Editing a nanobody against the chemotaxis protein CheW

The surface this nanobody covers on Alicyclobacillus CheW is built from several strands, a short helix and neighbouring loops, with isoleucines and valines lying among polar and charged side chains. All the structures here, and every effect on binding, come from computer prediction rather than laboratory measurement.

Target sequence: MRMTTEQYVEVRANADSYAIPILEIHEIIRMQEITHIPNSRSCVLGVINLRGQIIPIVSLRERLGLPEEEVNKHTRIVVVNDHDSVIGMIVDSVHQVMSFEDIQPPPEDEHVTYLQGIGRKGDALVSILDVAKLMDN

Starting nanobody: QVQLQESGGGLVQPGGSLRLSCAASGTDERLLYMGWYRQAPGKERELVASILDDVLIKYAESVEGRFTISRDNVKNTLYLQMNSLKPEDTAMYYCRDNITGSWGQGTQVTVSS

Modelled complex:
Amino acid sequence: MRMTTEQYVEVRANADSYAIPILEIHEIIRMQEITHIPNSRSCVLGVINLRGQIIPIVSLRERLGLPEEEVNKHTRIVVVNDHDSVIGMIVDSVHQVMSFEDIQPPPEDEHVTYLQGIGRKGDALVSILDVAKLMDN
Amino acid sequence: QVQLQESGGGLVQPGGSLRLSCAASGTDERLLYMGWYRQAPGKERELVASILDDVLIKYAESVEGRFTISRDNVKNTLYLQMNSLKPEDTAMYYCRDNITGSWGQGTQVTVSS
Repeated sequence: MRMTTEQYVEVRANADSYAIPILEIHEIIRMQEITHIPNSRSCVLGVINLRGQIIPIVSLRERLGLPEEEVNKHTRIVVVNDHDSVIGMIVDSVHQVMSFEDIQPPPEDEHVTYLQGIGRKGDALVSILDVAKLMDN
Repeated sequence: QVQLQESGGGLVQPGGSLRLSCAASGTDERLLYMGWYRQAPGKERELVASILDDVLIKYAESVEGRFTISRDNVKNTLYLQMNSLKPEDTAMYYCRDNITGSWGQGTQVTVSS
């Protein structure tokens, strides 16, 4: 059995788990008040001020077409790299750090452009998010 | 390159306490995923505690309830508070940047019976 050397942070949206490559994560913070931007692109909710840096905030639920949920004590913003800047992605919870036994290509489906792969650990399959494509519509 | 320096080890009697520190230098970046590991003589190095940023903490079963991992982001320092120490906690303790794989030099903890 071979484990990949890459590490991922498992996050939740609704009943499903997703993985984010740990090297793409800048930091993980609690929810903050979001300054909402009306008429923004569909997935962008607004911005936050993180130590003087204005960071756009997207919702993983909204990107996946899921209904929104009320913020609770488990809700987190995962701050991820997007080229030369950072974005914040709201997730329902952060679950663990994990590695995969193997990684398969994403499905050939025009509706799943935001995935870079499917990771396998035992019987579990976990979708690996493509951070660069999270902002694409 | 990140450099890690542990301190706070020493000799302590069973039931005693120690606080280990790991100072990070050579970077201005946050060290997102850090851990404390230990290696007793004749044994493999094992995880004691890990922390992802300041939101996800894991402990080895053998130390849960007795040890507390924490960090100071201003000082860029990782801590391990060790209470109710037992002879089986005797080991060289190492700090690790779990992303880059960088290790500190270690600090010896000896719990004498």

Residues are numbered sequentially along each chain, not by an antibody scheme. The binder's three recognition loops are CDR1, CDR2 and CDR3, and each variant is made from, and compared with, the best design so far.

1. Q: Binder Asn98, in CDR3, forms a backbone hydrogen bond to target Gln7. True or false: Asn98Thr would cost some binding. A: True, predicted binding is lost, so Asn98 stays. Threonine only grazes Gln7, and the bond disappears. Its branched side chain may shift the backbone that makes the bond.

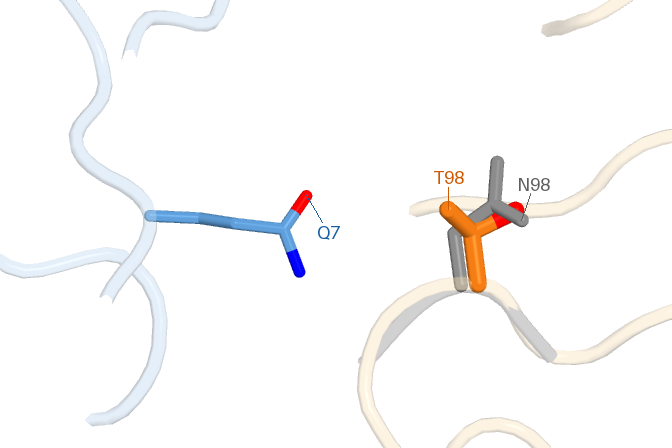
Asn98Thr near target Gln7, with the old side chain gray, the new one orange and the target's residues blue. In every panel, a dashed line is a polar contact in that particular model; the text counts only contacts that most of the models share.

2. Q: Binder Asp53, in CDR2, hydrogen-bonds to the backbone of target Ile28 but lies near the like charge of target Glu27. Does Asp53Gly strengthen the binder's hold? A: No, predicted binding gets far weaker, and Asp53 stays. The variant has no reliable placement on CheW. Losing the bond and loosening the loop probably outweigh any relief from repulsion.

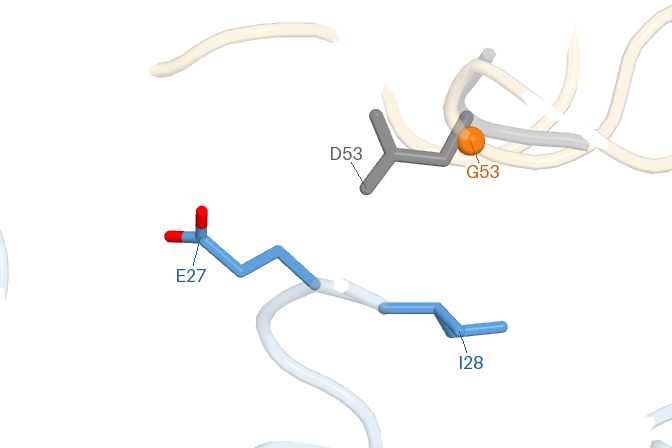
Asp53Gly, laid onto the earlier design's pose, with target Glu27 and Ile28.

3. Q: Binder Arg30, in CDR1, rests against target Glu27 in a salt bridge, close to the positive target Arg51. Does Arg30Ser compromise recognition? A: No, predicted recognition is about the same, though the edit is not adopted. Serine makes no lasting contact. The arginine's attraction to Glu27 may be offset by repulsion from Arg51.

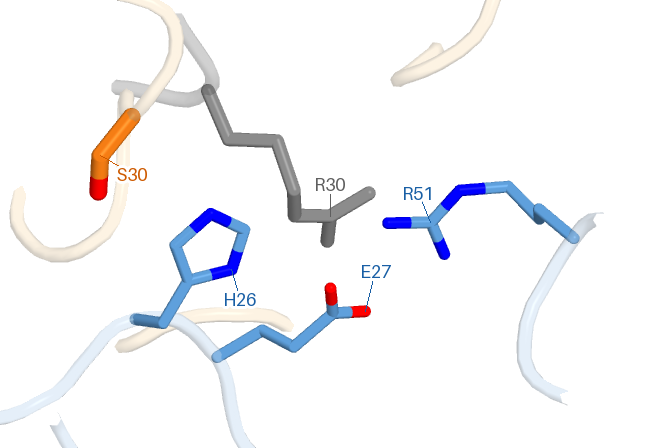
Arg30Ser with target His26, Glu27 and Arg51.

4. Q: Binder Leu32, in CDR1, nestles against target Ile22 and Ile25. Is it true, as a colleague thinks, that Leu32Thr binds more poorly? A: Yes, predicted binding is weaker, and Leu32 stays. Threonine just brushes target Ile25 and His26. Binder Leu52 also loses its contact with target Val97, and binder Asn98 its bond to target Gln7, suggesting that the shorter side chain unsettles the wider fit.

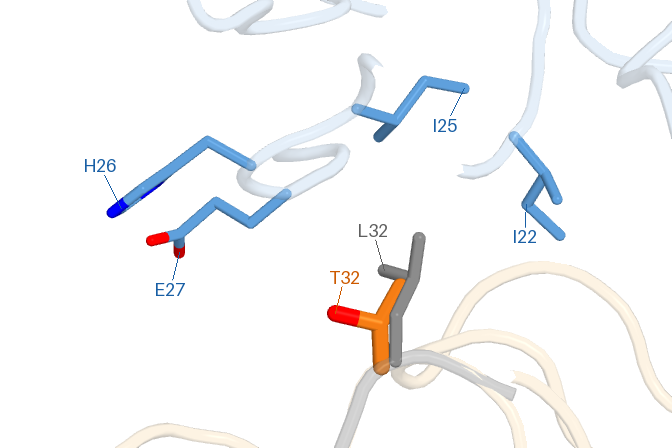
Leu32Thr with target Ile22, Ile25, His26 and Glu27.

5. Q: Does Leu32Phe, enlarging the side chain that meets target Ile22 and Ile25, leave affinity intact? A: No, predicted affinity drops, and leucine remains. Phenylalanine keeps both contacts and also reaches target Glu27 and Ile28. Touching more need not mean fitting better: the rigid ring may be too bulky here.

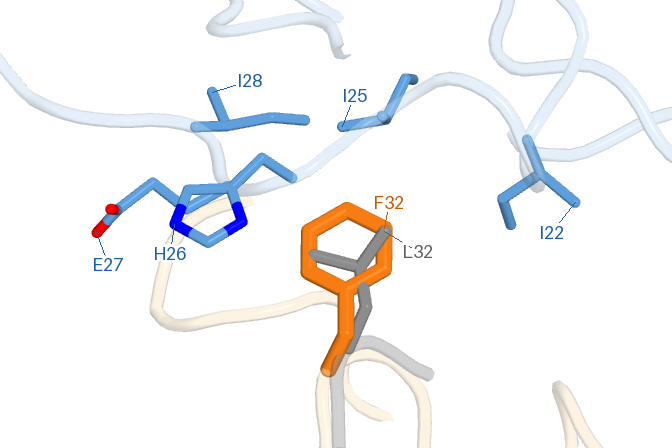
Leu32Phe with target Ile22, Ile25, His26, Glu27 and Ile28.

6. Q: Binder Lys58, in CDR2, has no persistent contact with CheW. True or false: Lys58Asn would cost some binding. A: False; predicted binding is retained, but with no clear gain the edit is set aside. Asparagine makes no lasting contact either, so this charge seems to matter little.

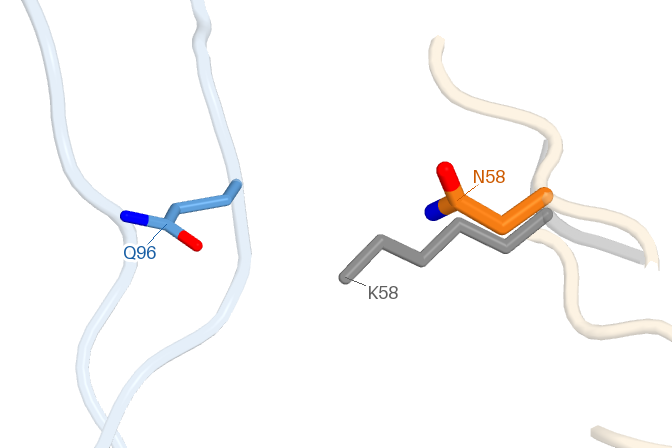
Lys58Asn with target Gln96.

7. Q: Binder Glu29, in CDR1, has no regular partner on the target. Does Glu29Arg strengthen the binder's hold? A: Yes, it strengthens predicted binding and is carried forward. Arginine only skims target Leu23, which hardly explains the gain. The reversed charge may suit a target segment that includes Glu24 and Glu27, although the new arginine forms no salt bridge with either.

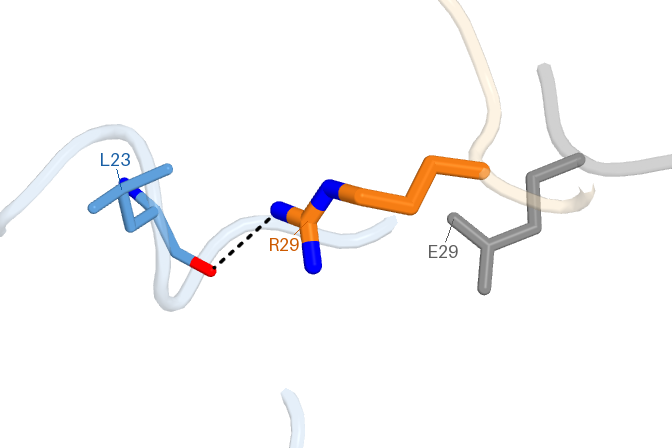
Glu29Arg with target Leu23.

8. Q: Binder Leu32 still lies against target Ile22 and Ile25. Does Leu32Ile compromise recognition? A: No, predicted recognition is essentially unaffected, and leucine stays. Isoleucine holds onto Ile25 but no longer presses on Ile22. A side chain of the same volume apparently serves despite its different branching.

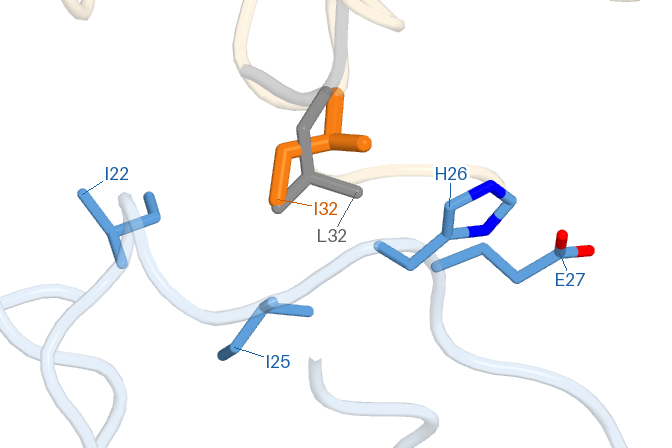
Leu32Ile with target Ile22, Ile25, His26 and Glu27.

9. Q: Binder Tyr33, in CDR1, rests on target Ile22 and Val97. Would you agree with a colleague that Tyr33Glu binds more poorly? A: Yes, predicted binding is far weaker, and Tyr33 stays. Glutamate scarcely reaches target Gln7 and Val97, and a new contact between binder Leu56 and target Val94 does not compensate. A charged group is probably a poor cover for this hydrophobic patch.

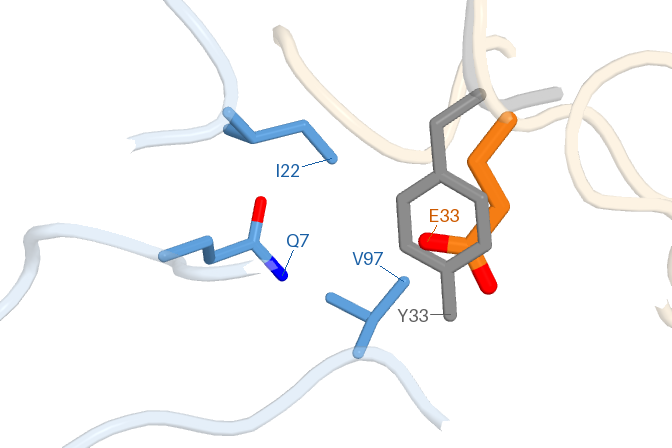
Tyr33Glu with target Gln7, Ile22 and Val97.

10. Q: Binder Ile99, in CDR3, leans on target Ile22. Does Ile99Val leave affinity intact? A: Yes, predicted affinity is roughly intact, though the edit is not kept. Valine, one carbon smaller, makes only glancing contact with target Gln7, Ile22 and Leu23, so snug packing here seems dispensable.

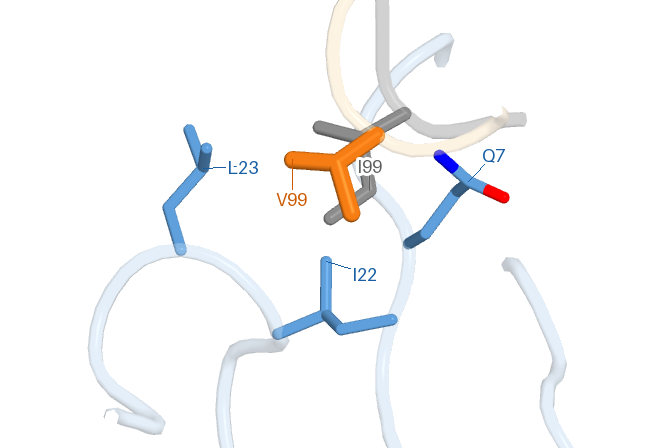
Ile99Val with target Gln7, Ile22 and Leu23.

11. Q: True or false: Tyr33Pro, replacing the aromatic ring that meets target Ile22 and Val97, would cost some binding. A: True, and the predicted loss is large, so tyrosine remains. No dependable bound arrangement emerges. Proline probably both uncovers the patch and distorts the loop's backbone.

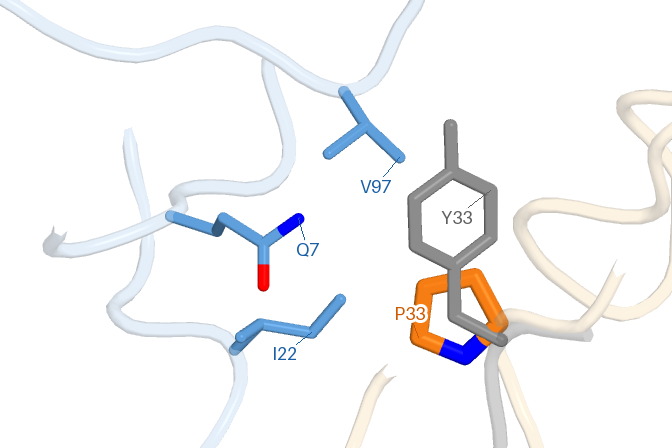
Tyr33Pro, laid onto the earlier design's pose, with target Gln7, Ile22 and Val97.

12. Q: Does Tyr33Leu, exchanging the ring on target Ile22 and Val97 for an aliphatic side chain, strengthen the hold? A: No, predicted binding gets weaker, and Tyr33 stays. Leucine keeps both contacts, which may be why it costs less than glutamate or proline. The broad ring probably covers them more fully.

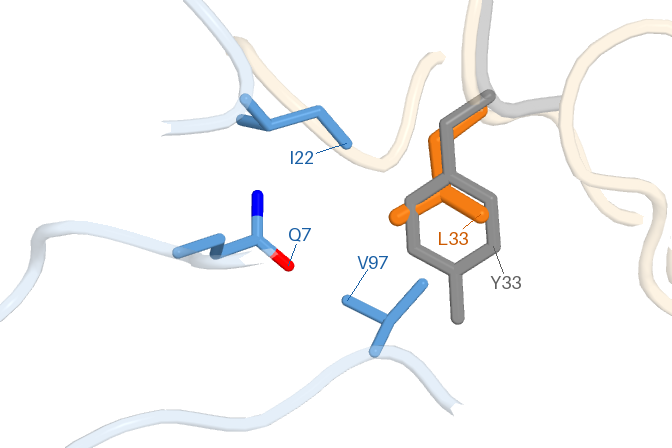
Tyr33Leu with target Gln7, Ile22 and Val97.

13. Q: Binder Asp54, in CDR2, lightly touches target Ile28. Does Asp54Thr compromise recognition? A: No, predicted recognition hardly changes, and Asp54 stays. Threonine has no stable contact, while binder Arg30 now meets target His26 and binder Ile99 meets target Leu23. These shifts bring no clear benefit, and position 54 seems peripheral.

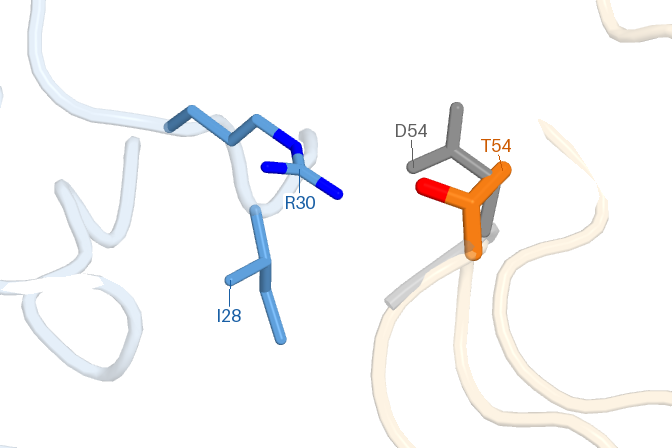
Asp54Thr with the target's Ile28 and Arg30.

14. Q: Leu32Gln puts a polar amide where leucine meets target Ile22 and Ile25. Is it true, as a colleague suspects, that this variant binds more poorly? A: No, predicted binding is comparable, though leucine is kept. Glutamine brushes target Ile22, Ile25, His26 and Glu27, and binder Leu52 lifts off target Val9 and Val97. Meanwhile binder Asp54 gains a backbone hydrogen bond to the target's Arg30, and binder Val55 settles against the target's Ile29 and Arg30. These changes may cancel out, and size may matter more than polarity at position 32.

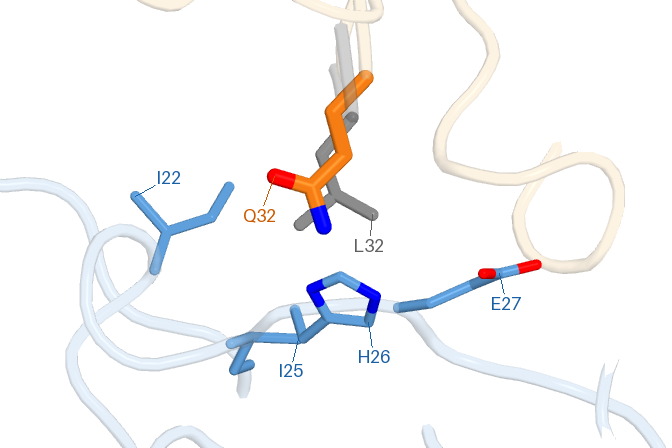
Leu32Gln with target Ile22, Ile25, His26 and Glu27.

15. Q: Binder Ile57, in CDR2, makes no sustained contact with CheW. Does Ile57Ser leave affinity unchanged? A: No, predicted affinity actually increases, and the edit joins Glu29Arg in the best design so far. Serine does not engage the target either, so contacts do not explain the gain. An effect on the loop's shape is one possibility.

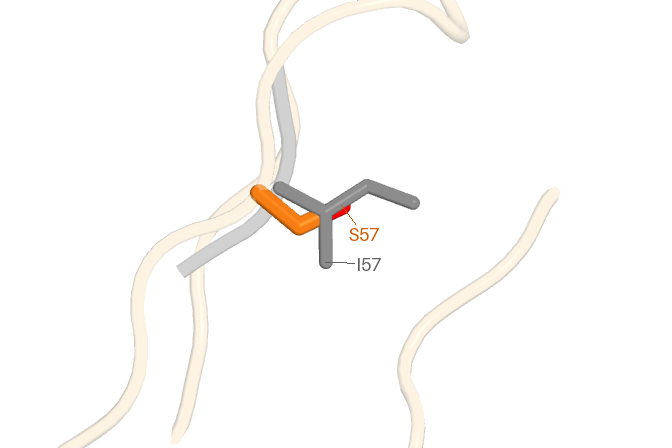
Ile57Ser, with no target residue close enough to be drawn.

16. Q: Binder Arg29 skims target Leu23. True or false: Arg29Ile would cost some binding. A: True, predicted binding is lost, and Arg29 stays. Isoleucine finds no lasting partner. Binder Arg30 gains a hydrogen bond to the backbone of target Ile25 and moves away from target Arg51, but stops pressing against target Glu27. Since arginine outperforms both glutamate and isoleucine, positive charge may be what helps at position 29.

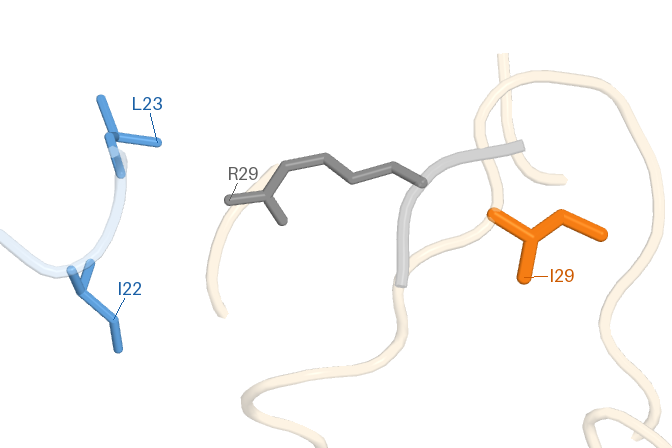
Arg29Ile with target Ile22 and Leu23.

17. Q: With Ser57 in place, binder Tyr33 still rests on target Ile22 and Val97. Does Tyr33Leu strengthen the hold in this setting? A: No, predicted binding again gets weaker, and tyrosine stays. Leucine keeps both contacts, but binder Asn98 loses its backbone bond to target Gln7. The repeated result suggests that hydrophobicity alone cannot replace tyrosine.

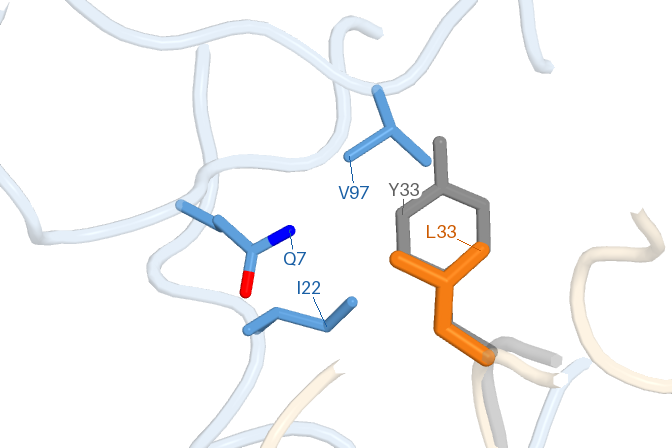
Tyr33Leu with target Gln7, Ile22 and Val97.

The best design overall is Glu29Arg+Ile57Ser. It is predicted to bind far better than the starting nanobody, and its interface is modelled with confidence.

Final sequence: QVQLQESGGGLVQPGGSLRLSCAASGTDRRLLYMGWYRQAPGKERELVASILDDVLSKYAESVEGRFTISRDNVKNTLYLQMNSLKPEDTAMYYCRDNITGSWGQGTQVTVSS

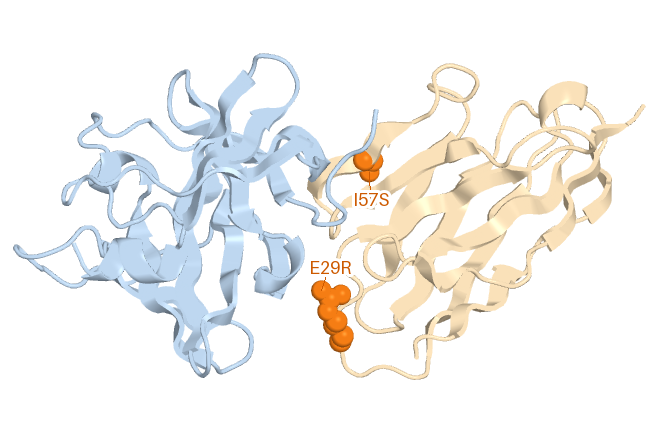
The whole final complex, with the target pale blue, the binder pale orange and the side chains of Glu29Arg+Ile57Ser as orange spheres.

The predictions favor a binder that covers CheW's hydrophobic patch and hydrogen-bonds beside it. On the binder, this means Tyr33 over target Ile22 and Val97, a medium-sized residue at 32 (leucine, isoleucine or glutamine) near target Ile25, Asp53 bonding to the backbone of target Ile28, and Asn98 with its backbone bond to target Gln7. Binder Leu52 and Val55 add further packing, though neither is tested by an edit.

Away from that core, the predictions favor arginine at binder position 29 and a small, polar serine at 57, and they tolerate the edits tried at 30, 54, 58 and 99. They argue against threonine or phenylalanine at 32, leucine at 33 and threonine at 98, and most strongly against glutamate or proline at 33 and glycine at 53.